The binder covered a largely nonpolar surface, formed by helices and adjoining loops, on a Hedgehog/Intein (Hint) domain-containing protein from Alphaproteobacteria. All structures and binding outcomes described here came from computation, and none was measured.

Target sequence: MINSKTAIELQGIAALGGSLEVDGSRYTALELQGIAALLWPNAYLKVHNSASKTAMEMQDIASIKPGQVVFA

Starting antibody Fv: VH: EVQLVESGGGLVQPGGSLRLSCAASGFTFSSYAMNWVRQAPGKGLEWVGQITNKSMGSTTHYAESVKGRFTISRDDSKNSLYLQMNSLKTEDTAVYYCARVDDSDYGIDYWGQGTTVTVSS VL: DIVMTQTPLSLSVTPGQPASISCKSSQSLTLGDEKQLLNWVLQKPGQSPQRLIYEASNRDSGVPDRFSGSGSGTDFTLKISRVEAEDVGVYYCMQSMGNRTFGQGTKLEIK

Predicted structure:
């Protein structure tokens, strides 16, 4: 689980084809949406500590790349 | 001045192999992700694959149409990008372009001149 | 994959007249709150591709100001205010929202 990178650094990883597991409590819902938007086909974003997000926030993040976001 | 110069194209039979090279100059090559893009005769542009920069581990990604047959590599000490093409098919006939990825918008900011690969019996 | 659809696929223009090319994406190309990951690329006859526009509306270095890009989300437009003979070629839109995919291309000719 990654918890030492900025949101901009995680965007770069996603934009270049990486999959990510992140501590959701360290990033805003808008930051997580931005990361999800850059996921390549078949890459994924796993968001740990998802209790830090509301159900609406989780829906917004998941809708960006359907089937590519996992909440834990 | 950023320059990308491809070489290694030629005529090859189906099932054959070919290795393309791209010589880079005018920028810190190891800091940039690099792409291969191809264009079949009379057709549009098609992305082939990517290799990430050195700090990202030089990891590779491929279009489904070439996965398992093509291998991208780089030699940062020689400022060179490579495309190893195996099990070539007639539909691989194209001009192959070396391309640099812009690290702020992830688009392609510089293209090489291209090298022509013809796969024909 | 994000599908990029260009219209028209061919355009014949009298010199000095304007031209407009549409590009539509199957998914939003908006990153965060404002950045549009849409590029325009020109391939002149017998030449390799070259970038014209990045982030939907920014002209690349050396691109004449008669070229302008606009749009957001899924709908983008490239405009040439006064077409010149040197503008002939094939124009592609390209998305960089994740991987990279290109539109089919729009061939611009002088009539």
């Amino acid at each position: 689980m990654i918890n030492s990178k900025t949101a901009i650094e995680l965007q770069g990883i996603a934009a270049l084809g990486g999959s990510l597991e992140v501590d959701g409590s360290r990033y805003t819902a808008l930051e997580l949406q931005g990361i999800a938007a850059l996921l390549w086909p078949n890459a994924y974003l796993k968001v740990h500590n998802s209790a830090s997000k509301t159900a609406m926030e989780m829906q917004d993040i998941a809708s960006i790349k359907p089937g590519q976001v996992v909440f834990a | 001045e950023v320059q990308l110069v491809e070489s290694g194209g030629g005529l090859v039979q189906p099932g054959g192999s070919l290795r393309l090279s791209c010589a880079a100059s005018g920028f810190t090559f190891s800091s940039y992700a690099m792409n291969w893009v191809r264009q079949a005769p009379g057709k549009g542009l098609e992305w082939v694959g990517q290799i990430t920069n050195k700090s990202m581990g030089s990891t590779t990604h491929y279009a489904e149409s070439v996965k398992g047959r093509f291998t991208i590599s780089r030699d940062d000490s020689k400022n060179s990008l490579y495309l190893q093409m195996n099990s070539l098919k007639t539909e691989d006939t194209a001009v192959y372009y070396c391309a640099r990825v812009d690290d702020s918008d992830y688009g392609i900011d510089y293209w090489g001149q291209g090298t022509t690969v013809t796969v024909s019996s | 994959d994000i599908v990029m659809t260009q219209t028209p696929l061919s355009l014949s223009v009298t010199p000095g007249q304007p031209a407009s090319i549409s590009c539509k994406s199957s998914q939003s190309l908006t990153l965060g709150d404002e950045k549009q990951l849409l590029n325009w690329v020109l391939q002149k006859p017998g030449q390799s591709p070259q970038r014209l526009i990045y982030e939907a509306s920014n002209r690349d270095s050396g691109v004449p100001d008669r070229f302008s890009g606009s749009g957001s989300g899924t709908d983008f437009t490239l405009k040439i205010s006064r077409v010149e003979a040197e503008d002939v070629g094939v124009y592609y839109c390209m998305q960089s929202m994740g991987n990279r995919t290109f539109g089919q291309g729009t061939k611009l000719e002088i009539k």

Binder residues are marked HC (heavy chain) or LC (light chain), and unmarked residues belong to the target. Numbering runs sequentially along each chain rather than following an antibody scheme.

In the starting model, HC M56 and HC Y106 covered the helical target residues G12, I13, A15 and L16, while LC L31 and LC M97 covered G34, A37 and L38. The target's loop residue W40 lay against HC W47, HC Q50, HC H61 and LC N99.

## Variant 1

LC G98V and LC N99D altered CDR-L3, where the glycine backbone had hydrogen-bonded to target W40 and the asparagine had rested against W40 and P41. The variant ranked far lower than the start, which remained the working design. No reliable binding mode emerged. Valine may have strained the loop, or aspartate may have been costly to bury beside tryptophan.

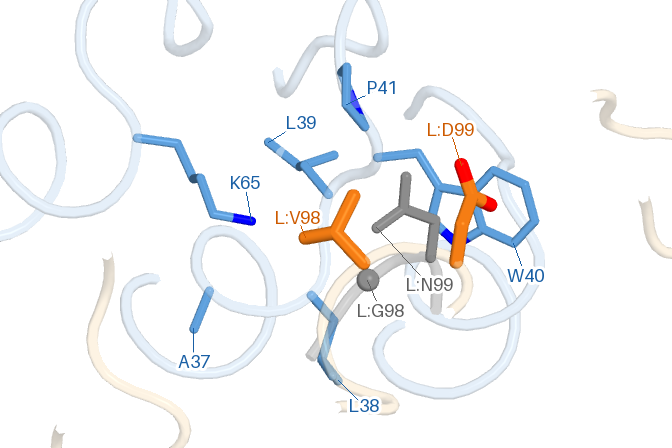
LC G98V and LC N99D laid onto the earlier pose near target A37, L38, L39, W40, P41 and K65, with old side chains gray, new ones orange and target residues blue. Here and below, any dashes link polar atoms that lie close in one sampled model; the text follows the consensus of the predictions, so the two can differ.

## Variant 2

LC L31D, LC L37V and LC G98P came together. LC L31 had contacted target G34 and L38, LC L37 had grazed L38, and the glycine had hydrogen-bonded to W40. The set was predicted to be strongly deleterious and was dropped. The Fv could not be placed with confidence. Plausible causes were a charge on a nonpolar patch and proline's restriction of the backbone.

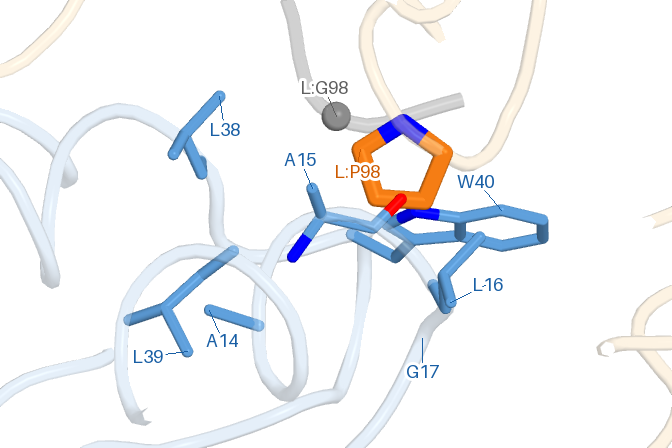
LC G98P laid onto the earlier pose, with target A14, A15, L16, G17, L38, L39 and W40.

## Variant 3

This variant combined LC L31V, LC K35R and LC N99P. The leucine had lain against target G34 and L38, the lysine had no stable partner, and the asparagine had met W40 and P41. It was predicted to bind better and became the working design.

Valine kept the L38 contact, arginine brushed Q11, and proline sat against W40 and P41. HC A33 gained contact with L16, while LC G98 lost its hydrogen bond. Proline may have stiffened CDR-L3 and offered tryptophan a nonpolar ring, although its contribution was not isolated.

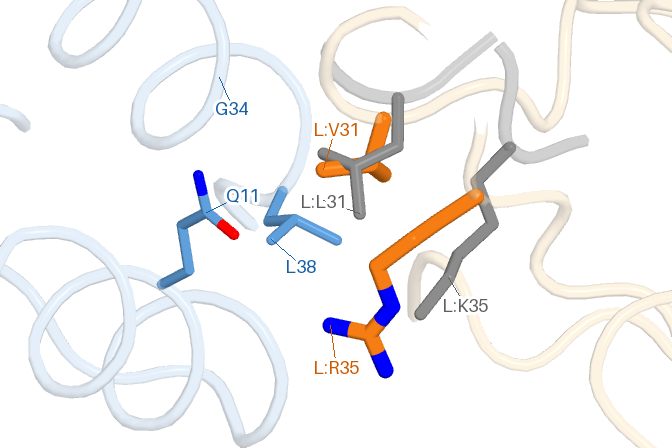
LC L31V and LC K35R with target Q11, G34 and L38.

## Variant 4

In CDR-H2, HC N53S changed a residue without lasting target contact, and HC M56L replaced a methionine lying on I13 and L16. The pair ranked higher and was carried forward.

Serine also stayed off the target, while leucine touched L16 and G18. HC T52 took over the G17 contact from HC H61, which now hydrogen-bonded to the P41 backbone. Target L16 gained HC Y106 and lost HC A33. The benefit may have come from this rearrangement as a whole.

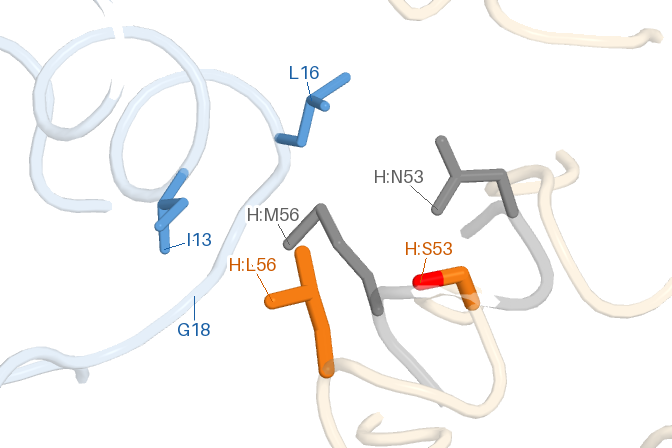
HC M56L and HC N53S with target I13, L16 and G18.

## Variant 5

HC Q50F replaced a glutamine that had hydrogen-bonded to the target L16 backbone and touched W40, and LC P99I replaced the proline beside W40 and P41. The result was expected to be a much weaker binder and was set aside.

Phenylalanine touched L16 and W40 without the hydrogen bond, isoleucine kept proline's partners, and LC M97 shifted from L38 to A37. An unsatisfied target backbone group or a looser CDR-L3 could explain the loss.

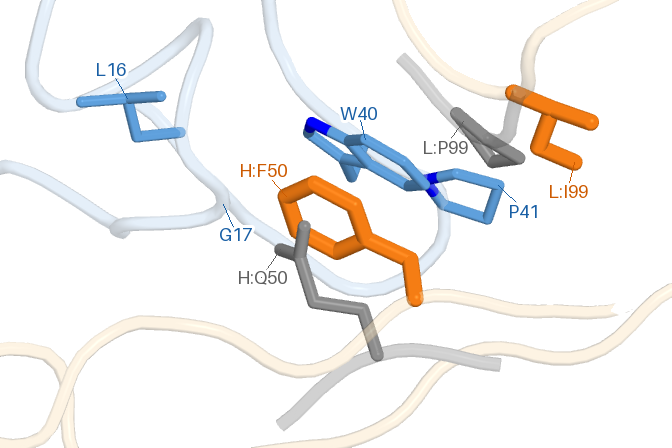
HC Q50F and LC P99I with target L16, G17, W40 and P41.

## Variant 6

HC D102T and HC Y106Q altered CDR-H3. The aspartate had only skimmed target L16, whereas the tyrosine had covered G12, A15 and L16. Predicted binding was far worse, and neither substitution was kept. The model settled on no convincing complex, possibly because a broad aromatic ring covers small helical residues better than flexible, polar glutamine does.

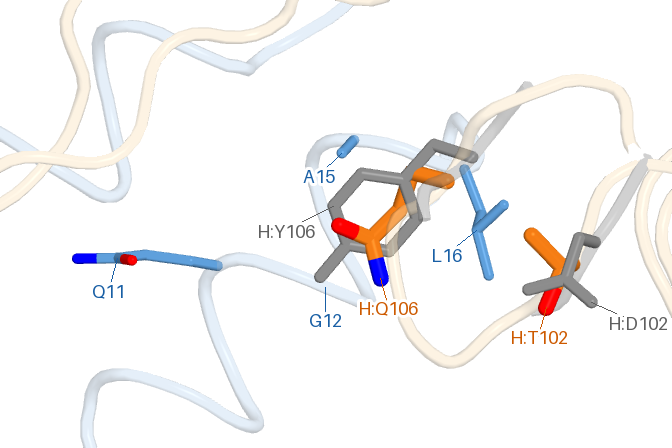
HC Y106Q and HC D102T with target Q11, G12, A15 and L16.

## Variant 7

HC L56M restored methionine where leucine had touched target L16 and G18, and LC L37F enlarged a CDR-L1 residue that had scarcely reached L38. Together they were predicted to be beneficial, and both entered the working design.

Methionine returned to I13 and L16, and phenylalanine settled against L38. HC H61 regained G17 from HC T52 and lost its hydrogen bond to P41, while LC V31 picked up G34 and LC M97 picked up A37. Fuller coverage around L38 was a likely reason. Since both directions of exchange at HC 56 accompanied predicted gains, neither residue was clearly preferable.

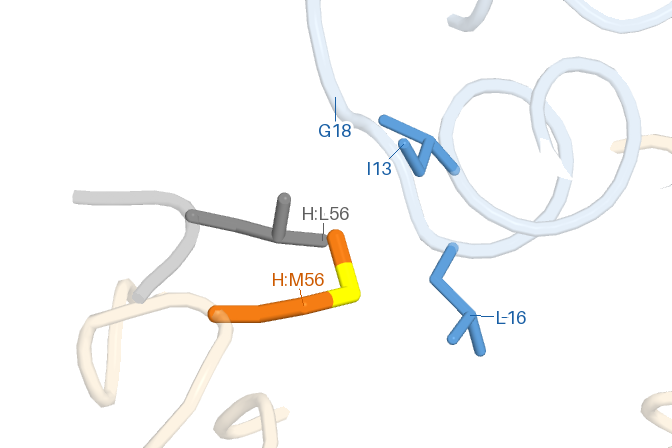
HC L56M with target I13, L16 and G18.

## Variant 8

LC F37L and LC M97R replaced the phenylalanine on target L38 and the CDR-L3 methionine on A37 and L38. The variant ranked far below the working design.

Leucine made only marginal contact with L38, and arginine lay near target K65. HC M56 gained G12, but HC Q50 lost W40, LC V31 lost G34 and LC P99 lost P41. Repulsion between positive charges probably compounded the thinner nonpolar packing.

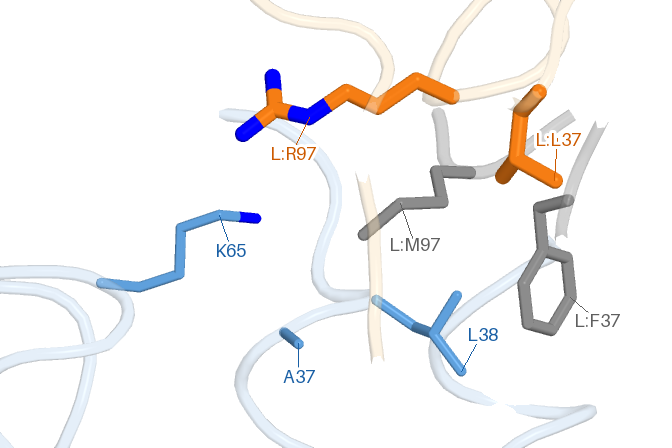
LC M97R and LC F37L with target A37, L38 and K65.

## Variant 9

LC F37G removed the ring on target L38, while LC G98L and LC R100G changed CDR-L3 residues that had lightly touched W40 and, for the arginine, A15. This combination was predicted to bind far worse and was discarded. Its placement was too uncertain to assign contacts. The new glycines may have left gaps, and leucine may have distorted the loop.

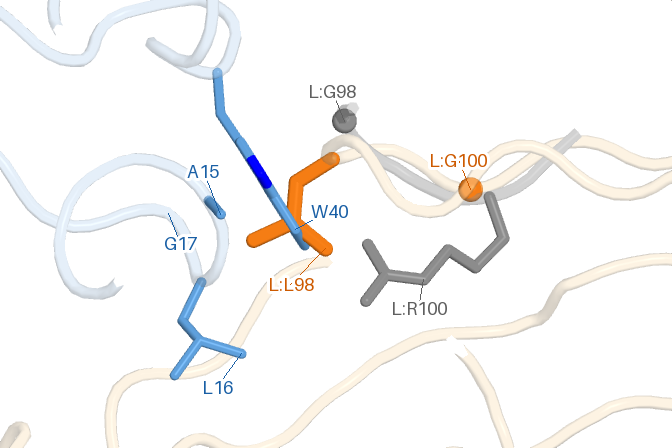
LC G98L and LC R100G laid onto the earlier pose, with target A15, L16, G17 and W40.

## Variant 10

HC V101W enlarged a CDR-H3 residue at the edge of target L16, and LC P99E replaced the proline against W40 and P41. The pair was predicted to be highly deleterious, leaving the working design unchanged. No dependable complex was obtained. Crowding by the new tryptophan or burial of the glutamate could have been responsible.

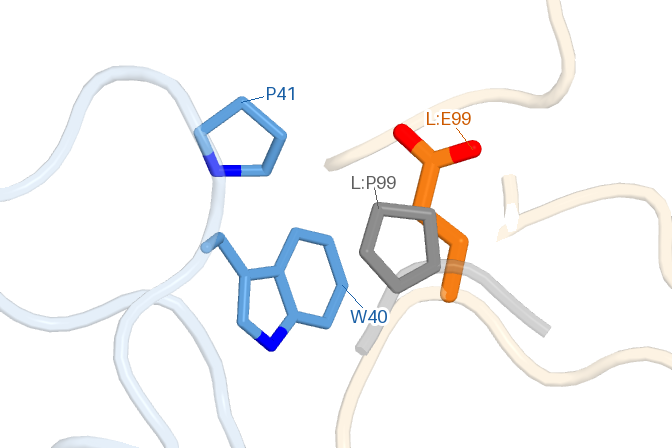
LC P99E with target W40 and P41.

## Variant 11

LC V31L and LC P99L put leucines where valine had met target G34 and L38 and proline had met W40 and P41. The variant ranked much lower and was not retained.

Both leucines kept those partners, and LC L31 also reached Q11, so the contacts did not explain the drop. Loss of proline's backbone constraint was one possibility, consistent with variants 5 and 10.

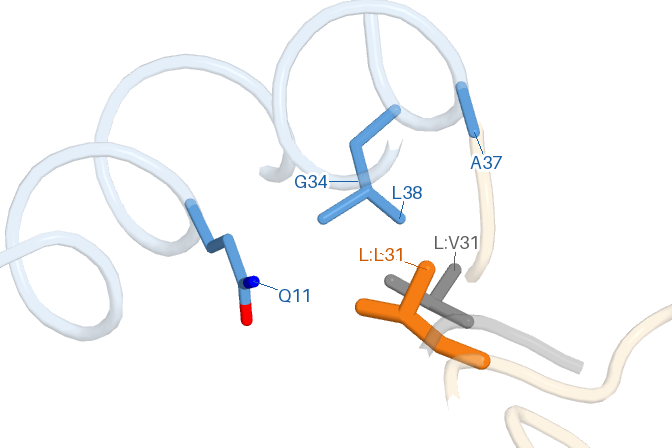
LC V31L with target Q11, G34, A37 and L38.

## Variant 12

HC Y106L, LC Q27E and LC G98M were made together. The tyrosine had spanned target G12, A15 and L16, the CDR-L1 glutamine had no persistent contact, and the glycine had grazed W40. Expected to be a far weaker binder, the variant was dropped. Its orientation on the target was unresolved. Losing the ring or the glycine seemed a likelier cause than changing the glutamine.

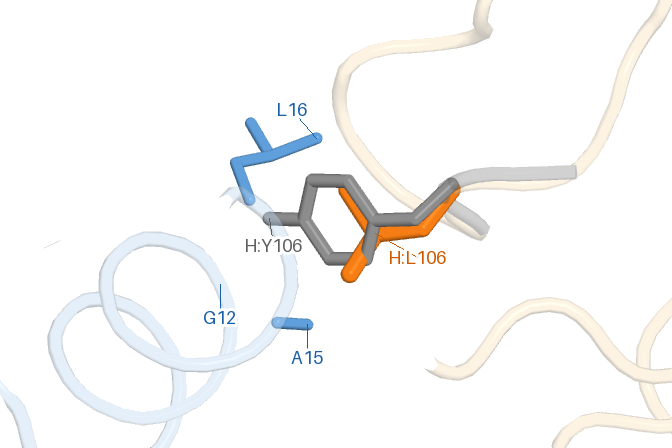
HC Y106L with target G12, A15 and L16.

## Variant 13

LC V31L was paired with LC R35S in CDR-L1. The valine had rested on target G34 and L38, and the arginine had brushed I8 and Q11. The variant was predicted to bind worse, so the working design stood.

Leucine kept valine's partners, while serine made no lasting contact. Arginine's peripheral reach or valine's compact shape may have mattered. The milder loss than in variant 11, which shared LC V31L, suggested that LC P99L had been costly there.

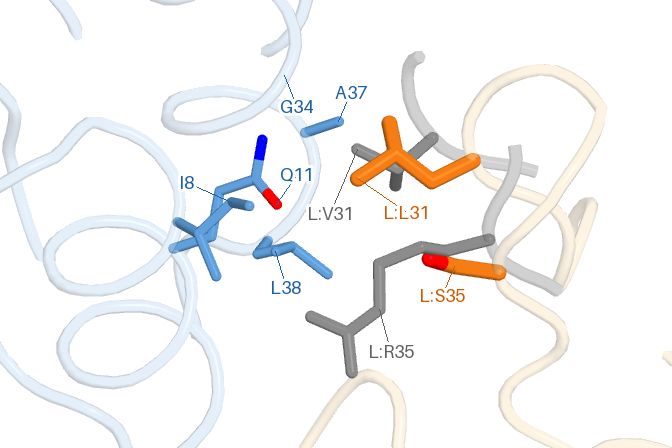
LC V31L and LC R35S with target I8, Q11, G34, A37 and L38.

## Variant 14

LC S96T and LC R100E changed CDR-L3 residues in glancing contact with target A15, the arginine also with W40. The pair ranked far lower and was not adopted. The model gave no trustworthy arrangement, and the slight original contacts explained little. Charge reversal or added branching may have disturbed the loop itself.

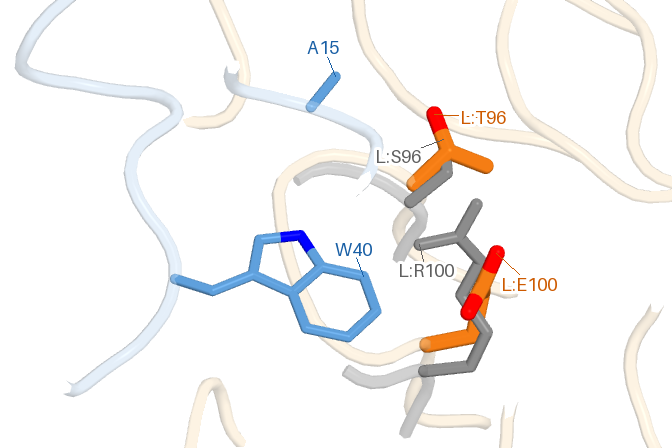
LC R100E and LC S96T with target A15 and W40.

## Variant 15

LC M97I and LC G98L replaced the methionine across target A37 and L38 and the glycine bordering W40. Binding was predicted to be much worse, and both were rejected. As with every replacement of LC G98, no well-defined complex formed in the model. The loop may need glycine's small size or backbone freedom, although that residue was never changed alone.

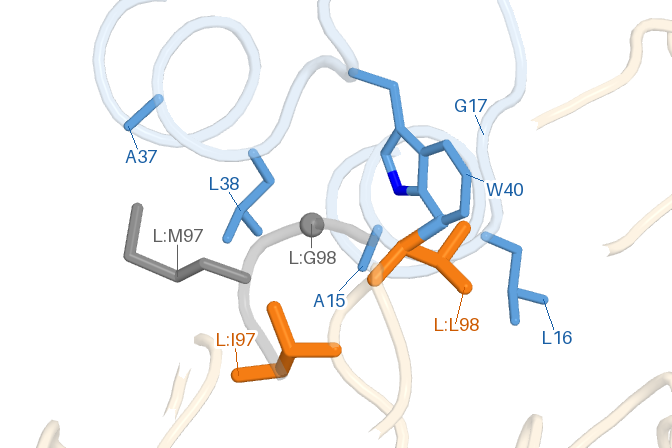
LC G98L and LC M97I with target A15, L16, G17, A37, L38 and W40.

## Variant 16

HC A33V, HC Y106Q and LC E34Y were combined. The CDR-H1 alanine had just reached target L16, the tyrosine had covered G12, A15 and L16, and the CDR-L1 glutamate had no regular partner. The variant ranked lower and was not kept.

HC V33 and HC V101 pressed against L16, LC Y34 met I8, and glutamine retained G12 and L16 but lost A15. LC M97 gained a backbone hydrogen bond to W40 and lost A37, while LC P99 lost P41. The added contacts may have partly offset removal of the CDR-H3 ring, since variant 6 had fared worse.

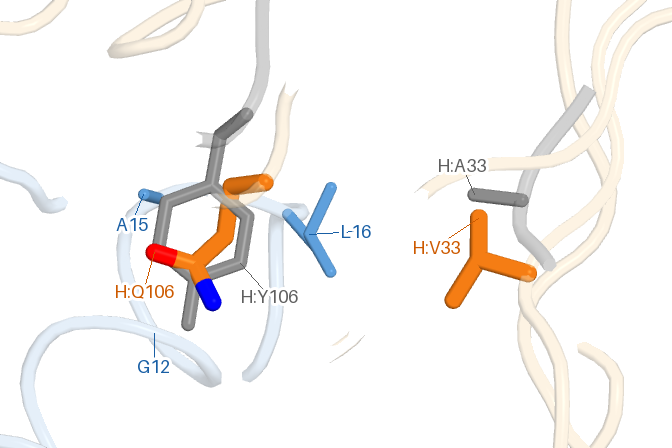
HC Y106Q and HC A33V with target G12, A15 and L16.

## The final design

Variant 7 was the best overall: VH: EVQLVESGGGLVQPGGSLRLSCAASGFTFSSYAMNWVRQAPGKGLEWVGQITSKSMGSTTHYAESVKGRFTISRDDSKNSLYLQMNSLKTEDTAVYYCARVDDSDYGIDYWGQGTTVTVSS VL: DIVMTQTPLSLSVTPGQPASISCKSSQSLTVGDERQFLNWVLQKPGQSPQRLIYEASNRDSGVPDRFSGSGSGTDFTLKISRVEAEDVGVYYCMQSMGPRTFGQGTKLEIK

It differed from the start by HC N53S, LC L31V, LC K35R, LC L37F and LC N99P. It ranked far higher than the start, and its interface was predicted with moderate confidence.

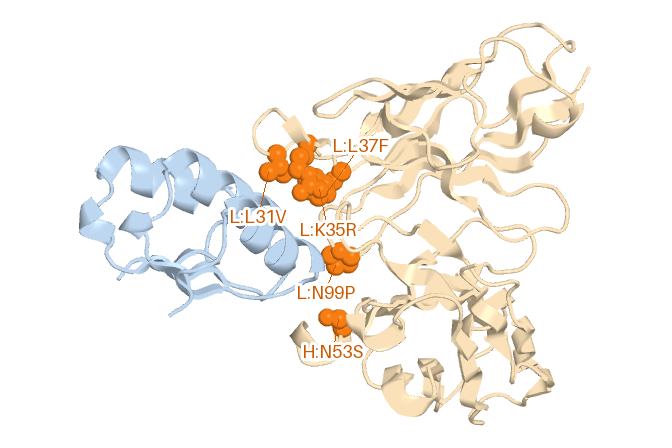
The whole final complex, with the target pale blue, the binder pale orange and side chains that differ from the start as orange spheres.

Because substitutions always came in groups, preferences at single positions remain inferences. Around target W40 and P41, the predictions favored proline at LC 99 next to glycine at LC 98, with HC W47 and HC H61 also against the tryptophan. Over G34, A37 and L38 they favored nonpolar side chains: compact LC V31, aromatic LC F37 and flexible LC M97, perhaps helped by LC R35 near Q11. Along G12 to L16 they favored a broad ring at HC 106, methionine or leucine at HC 56, and glutamine at HC 50 to hydrogen-bond to the target backbone.

The predictions disfavored designs with acidic residues at LC 31, LC 99 or LC 100, a positive charge at LC 97 near target K65, or any tested replacement of LC G98 or HC Y106. They appeared to reward nonpolar coverage that preserved both the shape of CDR-L3 and the hydrogen bond to target L16.